# Reshaping a minibinder against an AdoMet activation domain-containing protein

The target, an AdoMet activation domain-containing protein from Bacillota: MDKKEILRYMRTKSSVNDERLLAMIDSAMAEINRVCEPKSLYRIFDCEVTDTALKIENFVFESRRLAKNLAGCRRVAVLAATVGVNGDMLLRKYAADGAMLLIMQASLASKIEEVCDALQAQIETKENVKTRQRYSPGYFDLAITEQKKIFKLMDITKRCGITLSDTCQMIPTKSVTAFAGIEPPTEETDEH

The starting design, a 64-residue minibinder: SQAKVLIEEATKEDPELGKKLSENYESYQKTGSYDEKEVVEILKKLAKKMGLSVEFLKAMFFSQ

Predicted starting complex, target first:
């Protein structure tokens, strides 16, 4: 089960006896929204997509699955987002309360997905484009070490306060980098 | 990992349940296989002890 399935569970009402759990999640989300200051950044690049790789400027990202996701794209959005350091503070706040810690972990995961979804909507509106599903380093055959190249493409550390460790861990911990392919324009959208 | 966080908290609640859950997680990662009946029983026990739902804990455990 992936993050999208967790997010679906958290956003939909579940069956019997979930009202208390949903109230705990709502409380966690309210605290996150009150305490956290998310940051995000995107940039659109011209790209070349082969059967095996994505090429942006002088960087090559080897992944057949990423290449399949981006097939036919001539541009790609590269994005970064974080809940921020106060997300990590909330995890420490609840470290001795196991039930609330699990709730906060899931709620922060929902929050970062929400931030990324909002960023994609912003890209689509501002650039007048449609974007594909996000694809992140570490997913399937795109190595997590490819994050280093993404940090060289954009000044993510300065703009979002995200640092990348030698083991490619992001700090703050609730942070995302991803590619979102841009659909080529069609001429039929004006025909009715 | 959401599953690793769950295993850590499960171990604090009951070391034996945490150990069994960890073994099933590692088996799933290594072979794609795990003891489904055992995992469901562990998650039922943890949900009761922690005041959470089994469905919520399943979502965390299988979030990979």
């Amino acid at each position: 089960m992936d993050k999208k399935e967790i997010l679906r569970y958290m956003r939909t009402k579940s069956s019997v006896n979930d009202e208390r759990l949903l109230a705990m999640i709502d409380s966690a989300m309210a605290e996150i929204n009150r305490v956290c200051e998310p940051k995000s950044l995107y940039r659109i690049f011209d790209c070349e997509v082969t059967d095996t790789a994505l090429k942006i400027e002088n960087f090559v990202f080897e992944s057949r699955r990423l290449a399949k996701n981006l097939a036919g794209c001539r541009r790609v959005a590269v994005l970064a987002a974080t809940v921020g350091v106060n997300g990590d503070m909330l995890l420490r706040k609840y470290a001795a309360d196991g039930a609330m810690l699990l709730i906060m972990q899931a709620s922060l995961a929902s929050k970062i997905e929400e931030v990324c979804d909002a960023l994609q909507a912003q890209i689509e509106t501002k650039e007048n484009v449609k974007t594909r599903q996000r694809y992140s380093p570490g997913y399937f055959d795109l190595a997590i070490t490819e994050q280093k190249k993404i940090f060289k493409l954009m000044d993510i550390t300065k703009r979002c306060g995200i640092t990348l460790s030698d083991t490619c861990q992001m700090i703050p911990t609730k942070s995302v980098t991803a590619f979102a392919g841009i659909e080529p324009p069609t001429e039929e959208t004006d025909e009715h | 990992s959401q599953a690793k966080v769950l295993i850590e908290e499960a171990t604090k609640e009951d070391p034996e349940l945490g150990k069994k859950l960890s073994e099933n997680y590692e088996s799933y990662q290594k072979t794609g296989s795990y003891d489904e009946k055992e995992v469901v029983e562990i998650l039922k026990k943890l949900a009761k002890k922690m005041g959470l739902s089994v469905e919520f804990l399943k979502a965390m455990f299988f979030s990979q």

The site centers on the target helix carrying Gly98, Ala99, Leu101, Leu102, Ile103, Gln105, Ala106 and Ala109. Nearby lie Ile6, Tyr9, Met10, Leu21 and Met24, from the target's N-terminal region. The binder faces this surface with helices 1, 3 and 4 and adjoining loops.

All complexes here are models, and every binding outcome is predicted from them rather than measured. Each round edits the incumbent, the best design so far, and is judged against it.

## Round 1

What happens with K12M + F56V, in binder helices 1 and 4? Computed binding goes down sharply. Lys12 only grazes target Ala95, but Phe56 lies against target Tyr9, Leu21, Leu102, Ile103 and Ala106. The variant has no reliable placement on the target. Valine is probably too short to span the ring's hydrophobic patch, although the paired edits cannot be separated.

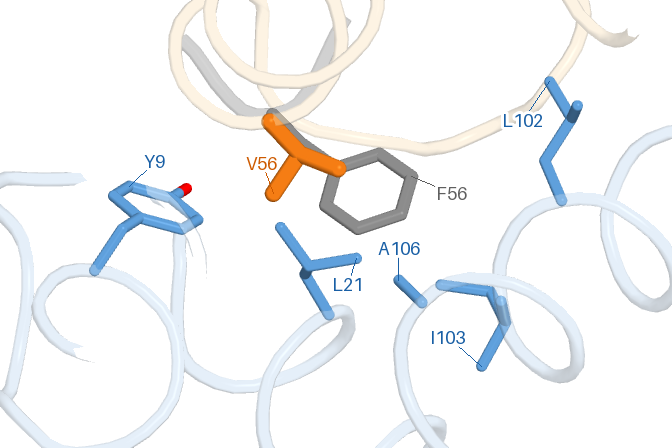
F56V overlaid on the earlier pose near target Tyr9, Leu21, Leu102, Ile103 and Ala106, with the old side chain gray, the new one orange and target residues blue. These views use one predicted model apiece and draw its polar contacts as dashes; a bond that most other predictions lack is treated as absent in the text.

## Round 2

How does F56D + F62Y, both in helix 4, compare? It scores far below the incumbent, again without a trustworthy pose. Binder Phe62 originally touches target Met1 and shares a backbone hydrogen bond with it, which tyrosine could in principle keep. Aspartate at 56 is the likelier problem, since burying a charge among nonpolar side chains costs its favorable interactions with water.

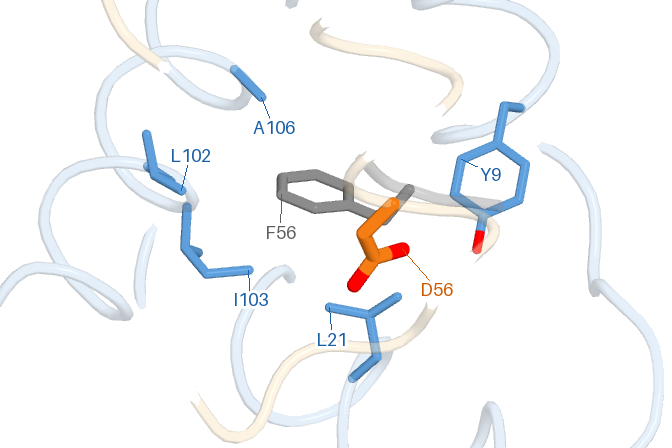
F56D overlaid on the earlier pose, with target Leu21, Leu102 and Ile103.

## Round 3

What does A59W + S63I do near the binder's C-terminus? The predicted effect is negative. Ala59 rests on target Ile6, whereas Trp59 reaches target Met1 and Ala106 instead. Ile63 keeps neither Ser63's contact with Ile6 nor its backbone hydrogen bond to Met1. Binder Phe62 also loses its hydrogen bond to Met1, and binder Ser53 and Phe56 leave target Tyr9. The added bulk may disturb the fit along the target's N-terminal region.

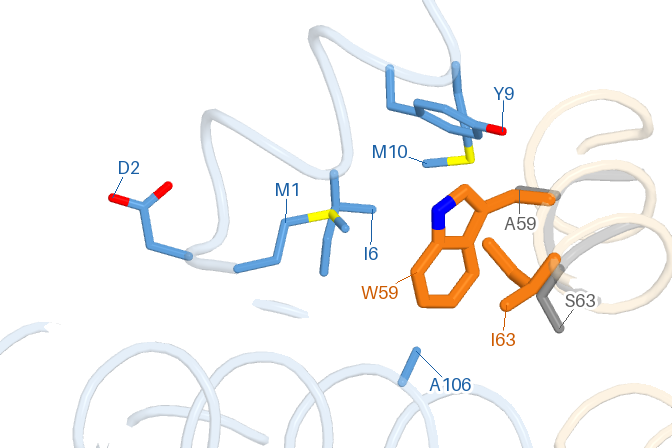
A59W + S63I with target Met1, Ile6, Tyr9 and Ala106.

## Round 4

Does V5A, in helix 1, make a difference? Computed binding goes up, and this variant becomes the incumbent. Alanine touches target Gln105 just as valine does. Binder Gln2 gains target Ala109, while Phe56 loses target Tyr9 and Phe62 its hydrogen bond to target Met1. Alanine favors helices more than branched valine does, and its small size may let helix 1 settle closer.

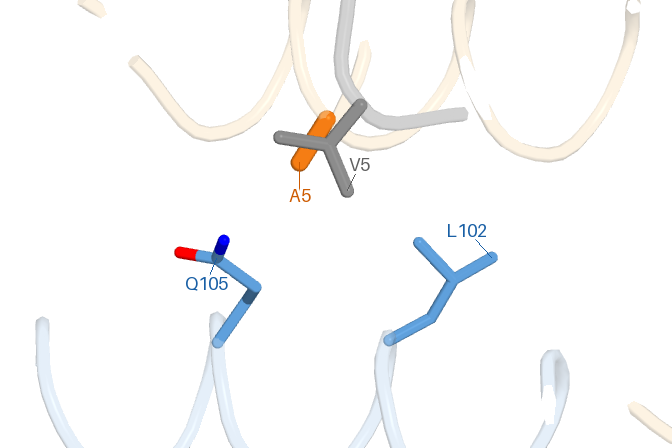
V5A beside target Leu102 and Gln105.

## Round 5

And E9W, one turn along the same helix? It is expected to hurt badly. In the incumbent, Glu9 lies against target Leu101 and Leu102, but Trp9 touches only Gly98. Binder Leu52 loses Leu102 too, although Gln2 gains target Ala106 and Phe56 gains target Met10. The indole ring seems too large to fit against the leucines, so extra nonpolar surface buys nothing.

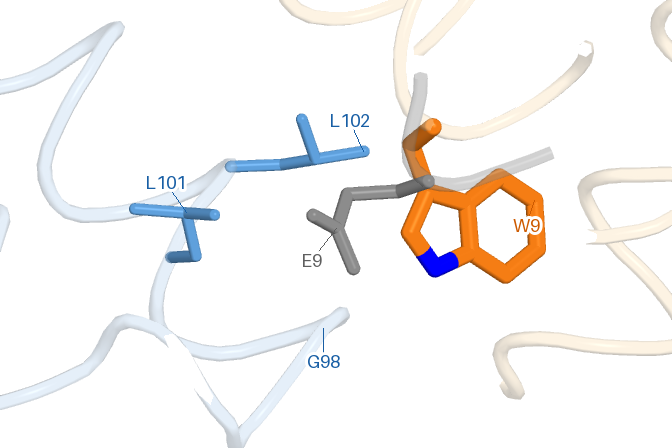
E9W with target Gly98, Leu101 and Leu102.

## Round 6

Where does L52K + L57A, in the loop before helix 4 and the helix itself, leave the design? Far below the incumbent, with no dependable bound arrangement. Leu52 nestles against target Ala99, Leu102 and Ile103, an unwelcoming place for lysine's charge. Leu57 hardly meets target Leu102, but shortening it could weaken the binder's own core. Either edit may contribute.

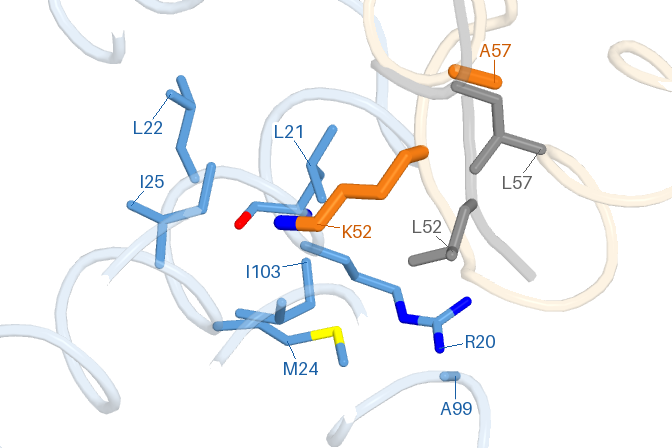
L52K + L57A overlaid on the earlier pose, with target Leu21, Met24, Ala99 and Ile103.

## Round 7

What follows from M50L + S53T, in helix 3 and the next loop? The predicted effect is positive, and both edits carry forward. Leu50 retains methionine's contacts with target Gly98 and Ala99 but gives up Leu102. Thr53 sits against target Leu21, which serine only brushes. Elsewhere, binder Gln2 gains target Ala106 and Glu9 loses target Leu101. Threonine's added methyl and leucine's lower flexibility are both plausible benefits.

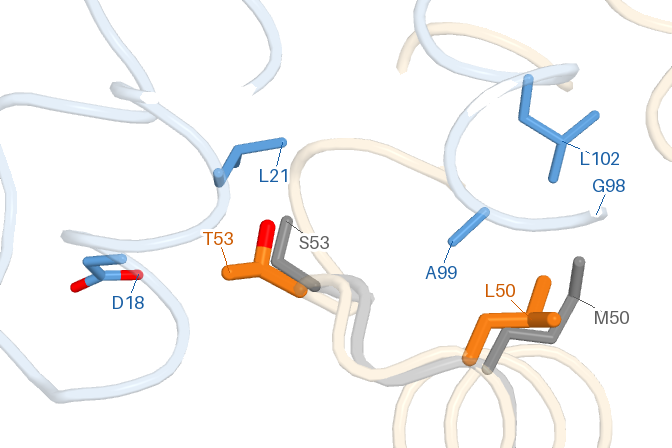
M50L + S53T with target Leu21, Gly98, Ala99 and Leu102.

## Round 8

How does Q2F + L52Q, in helix 1 and the loop, fare? Computed binding goes down steeply, and the complex cannot be modeled with confidence. Gln2 contacts target Ala106 and Ala109, while Leu52 now meets target Met24 as well as Ala99, Leu102 and Ile103. A polar amide would suit that greasy pocket poorly, though the ring at position 2 might also crowd the interface.

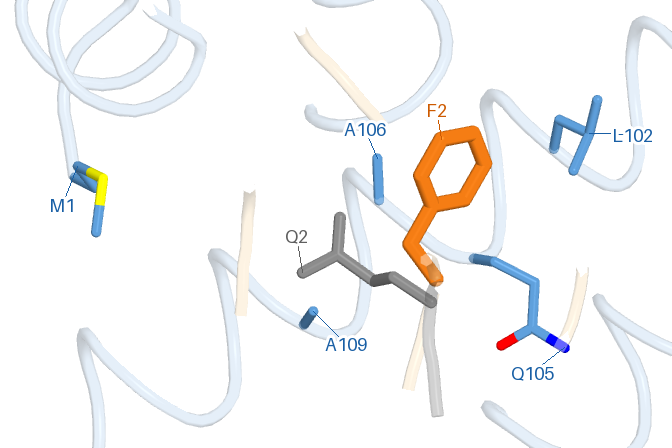
Q2F with target Gln105, Ala106 and Ala109.

## Round 9

What is the effect of A5D + L50E, in helices 1 and 3? The pair is expected to hurt severely, and no convincing pose emerges. Ala5 normally abuts target Gln105, and Leu50 covers target Gly98 and Ala99. Those tiny residues offer no positive charge to compensate a glutamate. Aspartate faces a similar cost of burial and is also a poor helix former.

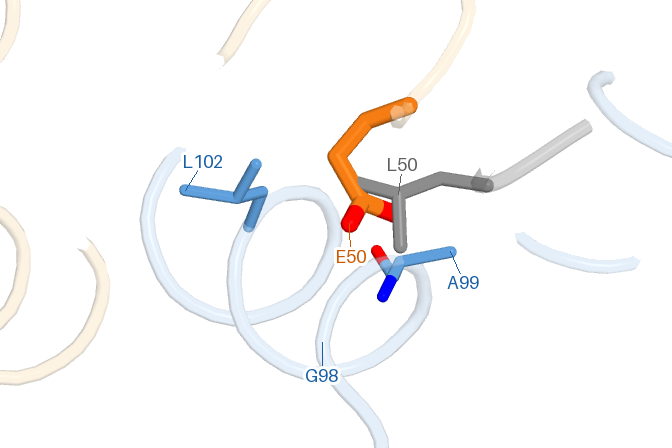
L50E with target Gly98, Ala99 and Leu102.

## Round 10

What comes of Q2L + E9V, both in helix 1? This variant scores above the incumbent and replaces it. Leu2 keeps target Ala106 and Ala109 and adds Gln105. Val9 meets target Gly98, Leu101 and Leu102, where Glu9 by now reaches only Leu102. Binder Glu55 loses target Tyr9. Modest nonpolar side chains appear to match this helix face better than polar ones, though the credit cannot be divided.

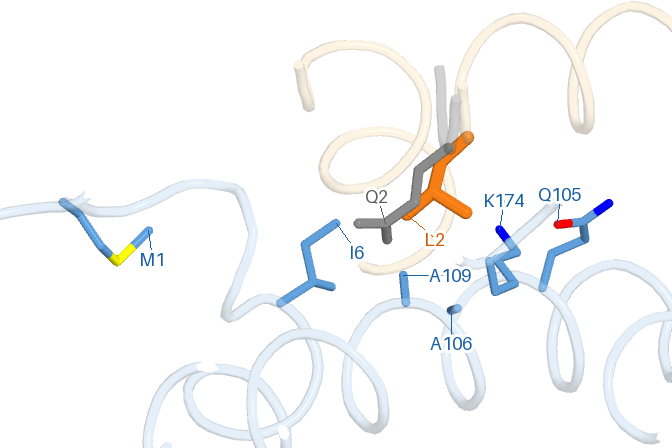
Q2L with target Gln105, Ala106 and Ala109.

## Round 11

Do V9A + T53S, in helix 1 and the loop, change the picture? Computed binding goes down. Ala9 keeps target Leu102 but loses Gly98 and Leu101. Ser53 merely skims target Met10 and Leu21, giving up threonine's firmer contact with Leu21, and binder Leu50 slips off target Ala99. Both edits trim away carbon, probably leaving gaps.

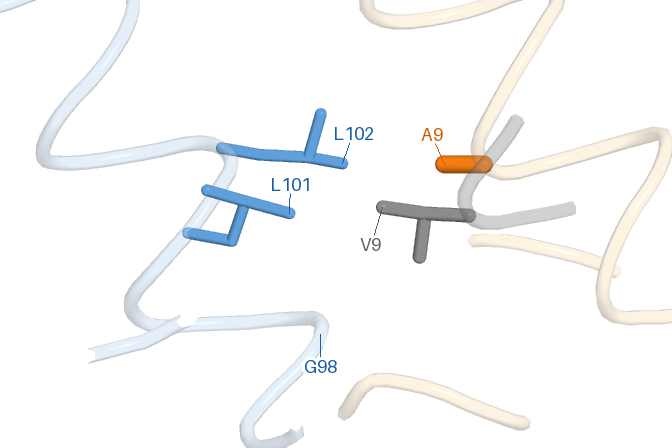
V9A with target Gly98, Leu101 and Leu102.

## Round 12

What about A5L + T53L, in those same two segments? The predicted effect is strongly negative. Leu5 adds target Leu101 and Leu102 to Gln105, and Leu53 adds target Asp18 to Leu21. Binder Phe56 and Ser63 also gain target Ile6 and Lys3, respectively. Yet binder Leu2 loses target Ala106 and Ala109, and Val9 loses Leu101. Leu5 may prop helix 1 away, consistent with round 4. New contacts need not mean a better fit.

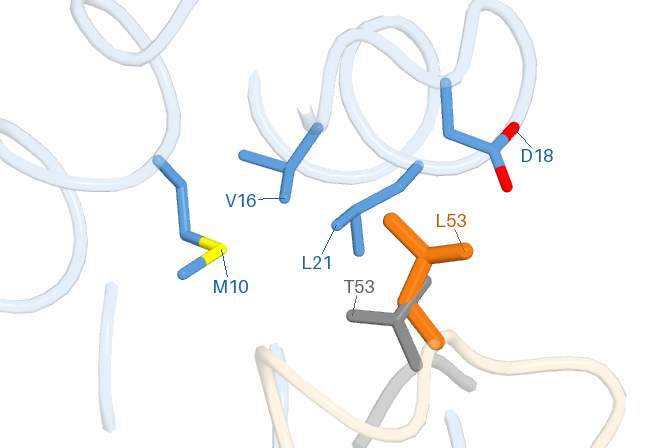
T53L with target Met10, Asp18 and Leu21.

## Round 13

How is L2W + L50I, in helices 1 and 3, expected to act? It should hurt considerably. Trp2 keeps leucine's partners and adds target Lys3, while Ile50 holds target Ala99 but loses Gly98. Binder Lys12 gains a hydrogen bond to the target Ala95 backbone. However, binder Thr53 leaves target Leu21, and Phe56 leaves Leu102 and Ala106. Tryptophan's bulk or isoleucine's branching near the backbone may shift the binder, loosening its central packing.

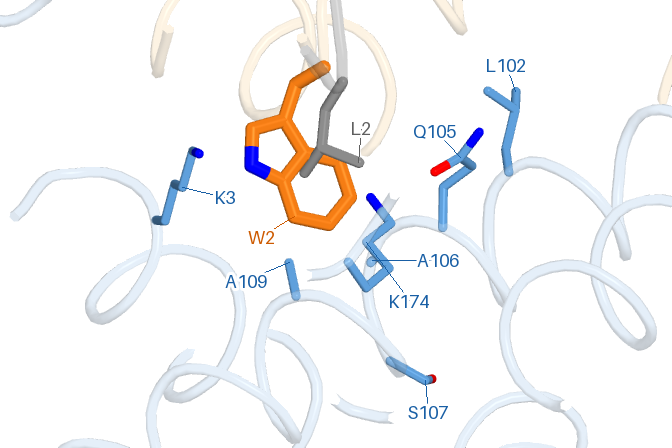
L2W with target Lys3, Gln105, Ala106 and Ala109.

## Round 14

What does L52Y + F62Q, in the loop and helix 4, bring? It scores far below the incumbent and yields no credible docked structure. Phe62 no longer has a stable target partner, so suspicion falls mainly on position 52. Tyrosine's long, rigid ring and hydroxyl probably misfit the pocket that leucine fills between target Met24, Ala99, Leu102 and Ile103.

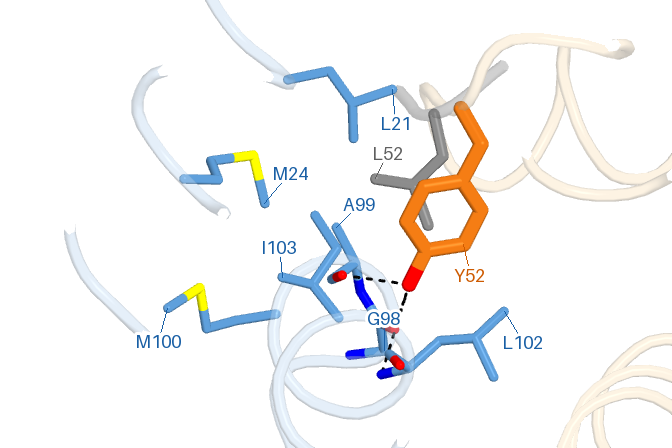
L52Y with target Met24, Ala99, Leu102 and Ile103.

## Round 15

Which way does V9Q + F56W, in helices 1 and 4, move the prediction? Computed binding goes down. Gln9 keeps target Gly98 and Leu102 but loses Leu101. Trp56 retains target Leu21 and Ile103, gains Met10 and Ile25, and hydrogen-bonds to the Met10 backbone, but abandons Leu102 and Ala106. Binder Leu50, Leu52 and Thr53 lose target Ala99, Met24 and Leu21, respectively. The new hydrogen bond apparently cannot repay the disturbed packing.

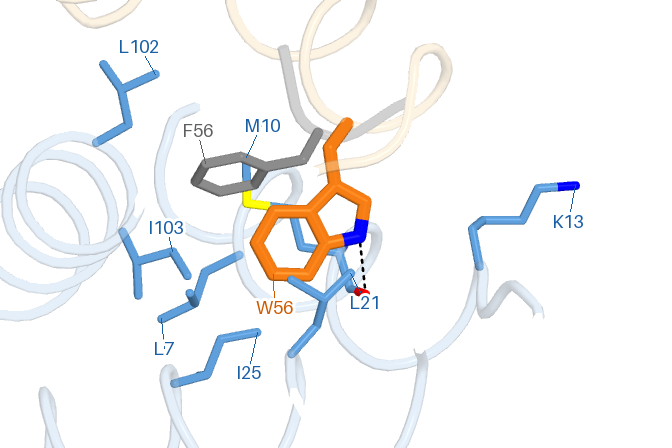
F56W with target Met10, Leu21, Ile25, Leu102 and Ile103.

## Round 16

What results from L50F + M60K, in helices 3 and 4? The predicted effect is heavily negative, and the binder's position becomes uncertain. Leu50 fits over target Gly98 and Ala99, where a ring may lack room. Met60 leans on target Leu102, and lysine, though similarly long and flexible, would bring a charge to that nonpolar surface.

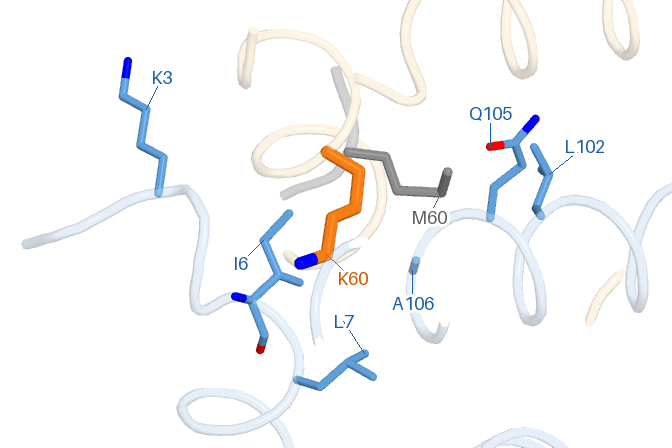
M60K overlaid on the earlier pose, with target Ile6, Leu102 and Ala106.

## Round 17

How does L2Q + M60F, in helices 1 and 4, turn out? Computed binding goes down markedly. Gln2 only flickers against target Gln105, Ala106 and Ala109, all steady partners of leucine. Phe60 keeps target Leu102 and extends to Gln105 and Ala106, while binder Lys12 hydrogen-bonds to the target Ala95 backbone. The ring may intrude where position 2 packs, so this does not isolate the value of Leu2.

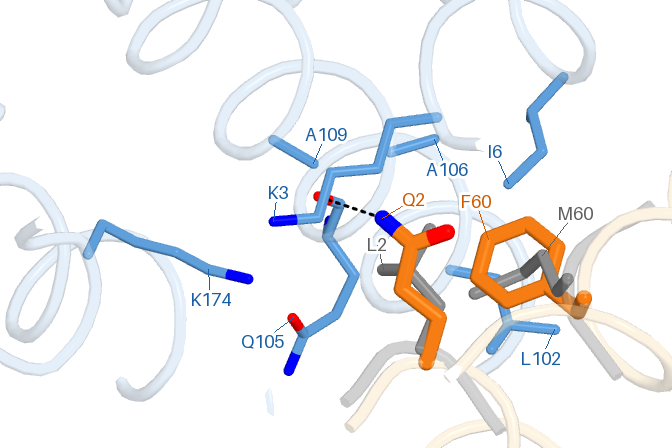
L2Q + M60F with target Leu102, Gln105, Ala106 and Ala109.

## What this target wants

The best design comes from round 10 and carries Q2L + V5A + E9V + M50L + S53T. It scores far above the start, with a confidently modeled interface.

Its sequence: SLAKALIEVATKEDPELGKKLSENYESYQKTGSYDEKEVVEILKKLAKKLGLTVEFLKAMFFSQ

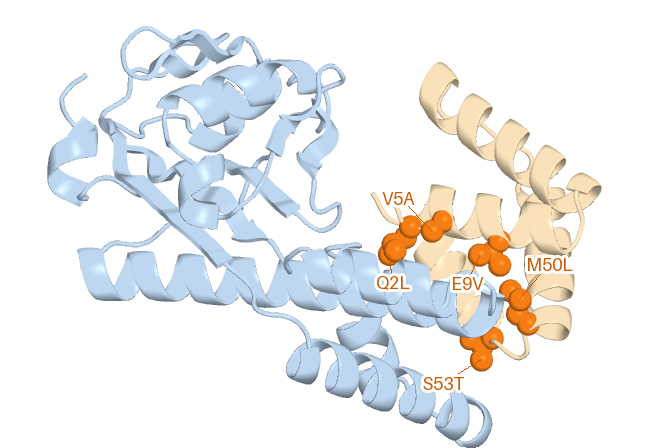
The final complex, with the target pale blue, the binder pale orange and side chains that differ from the start as orange spheres.

The predictions favor a close, mostly nonpolar fit around target Leu102, which binder Leu6, Val9, Leu52, Phe56 and Met60 all touch. Leu52 and Phe56 appear to be the anchors, bridging to target Met24 and Leu21, respectively. Every replacement at either position scores lower, although each comes with another edit.

Along binder helix 1, the preferred pattern is leucine at 2 over target Ala106 and Ala109, small alanine at 5 against Gln105, and compact valine at 9 beside Leu101. Elsewhere the models favor leucine at 50 over target Gly98 and Ala99, threonine at 53 against Leu21, alanine at 59 against Ile6, and flexible, uncharged methionine at 60. Only V5A and E9W are tested alone, so the other preferences are less certain.

The predictions argue against charges on this nonpolar face, against shrinking side chains that already fill their space, and against bulky replacements that reach new target residues while displacing established packing.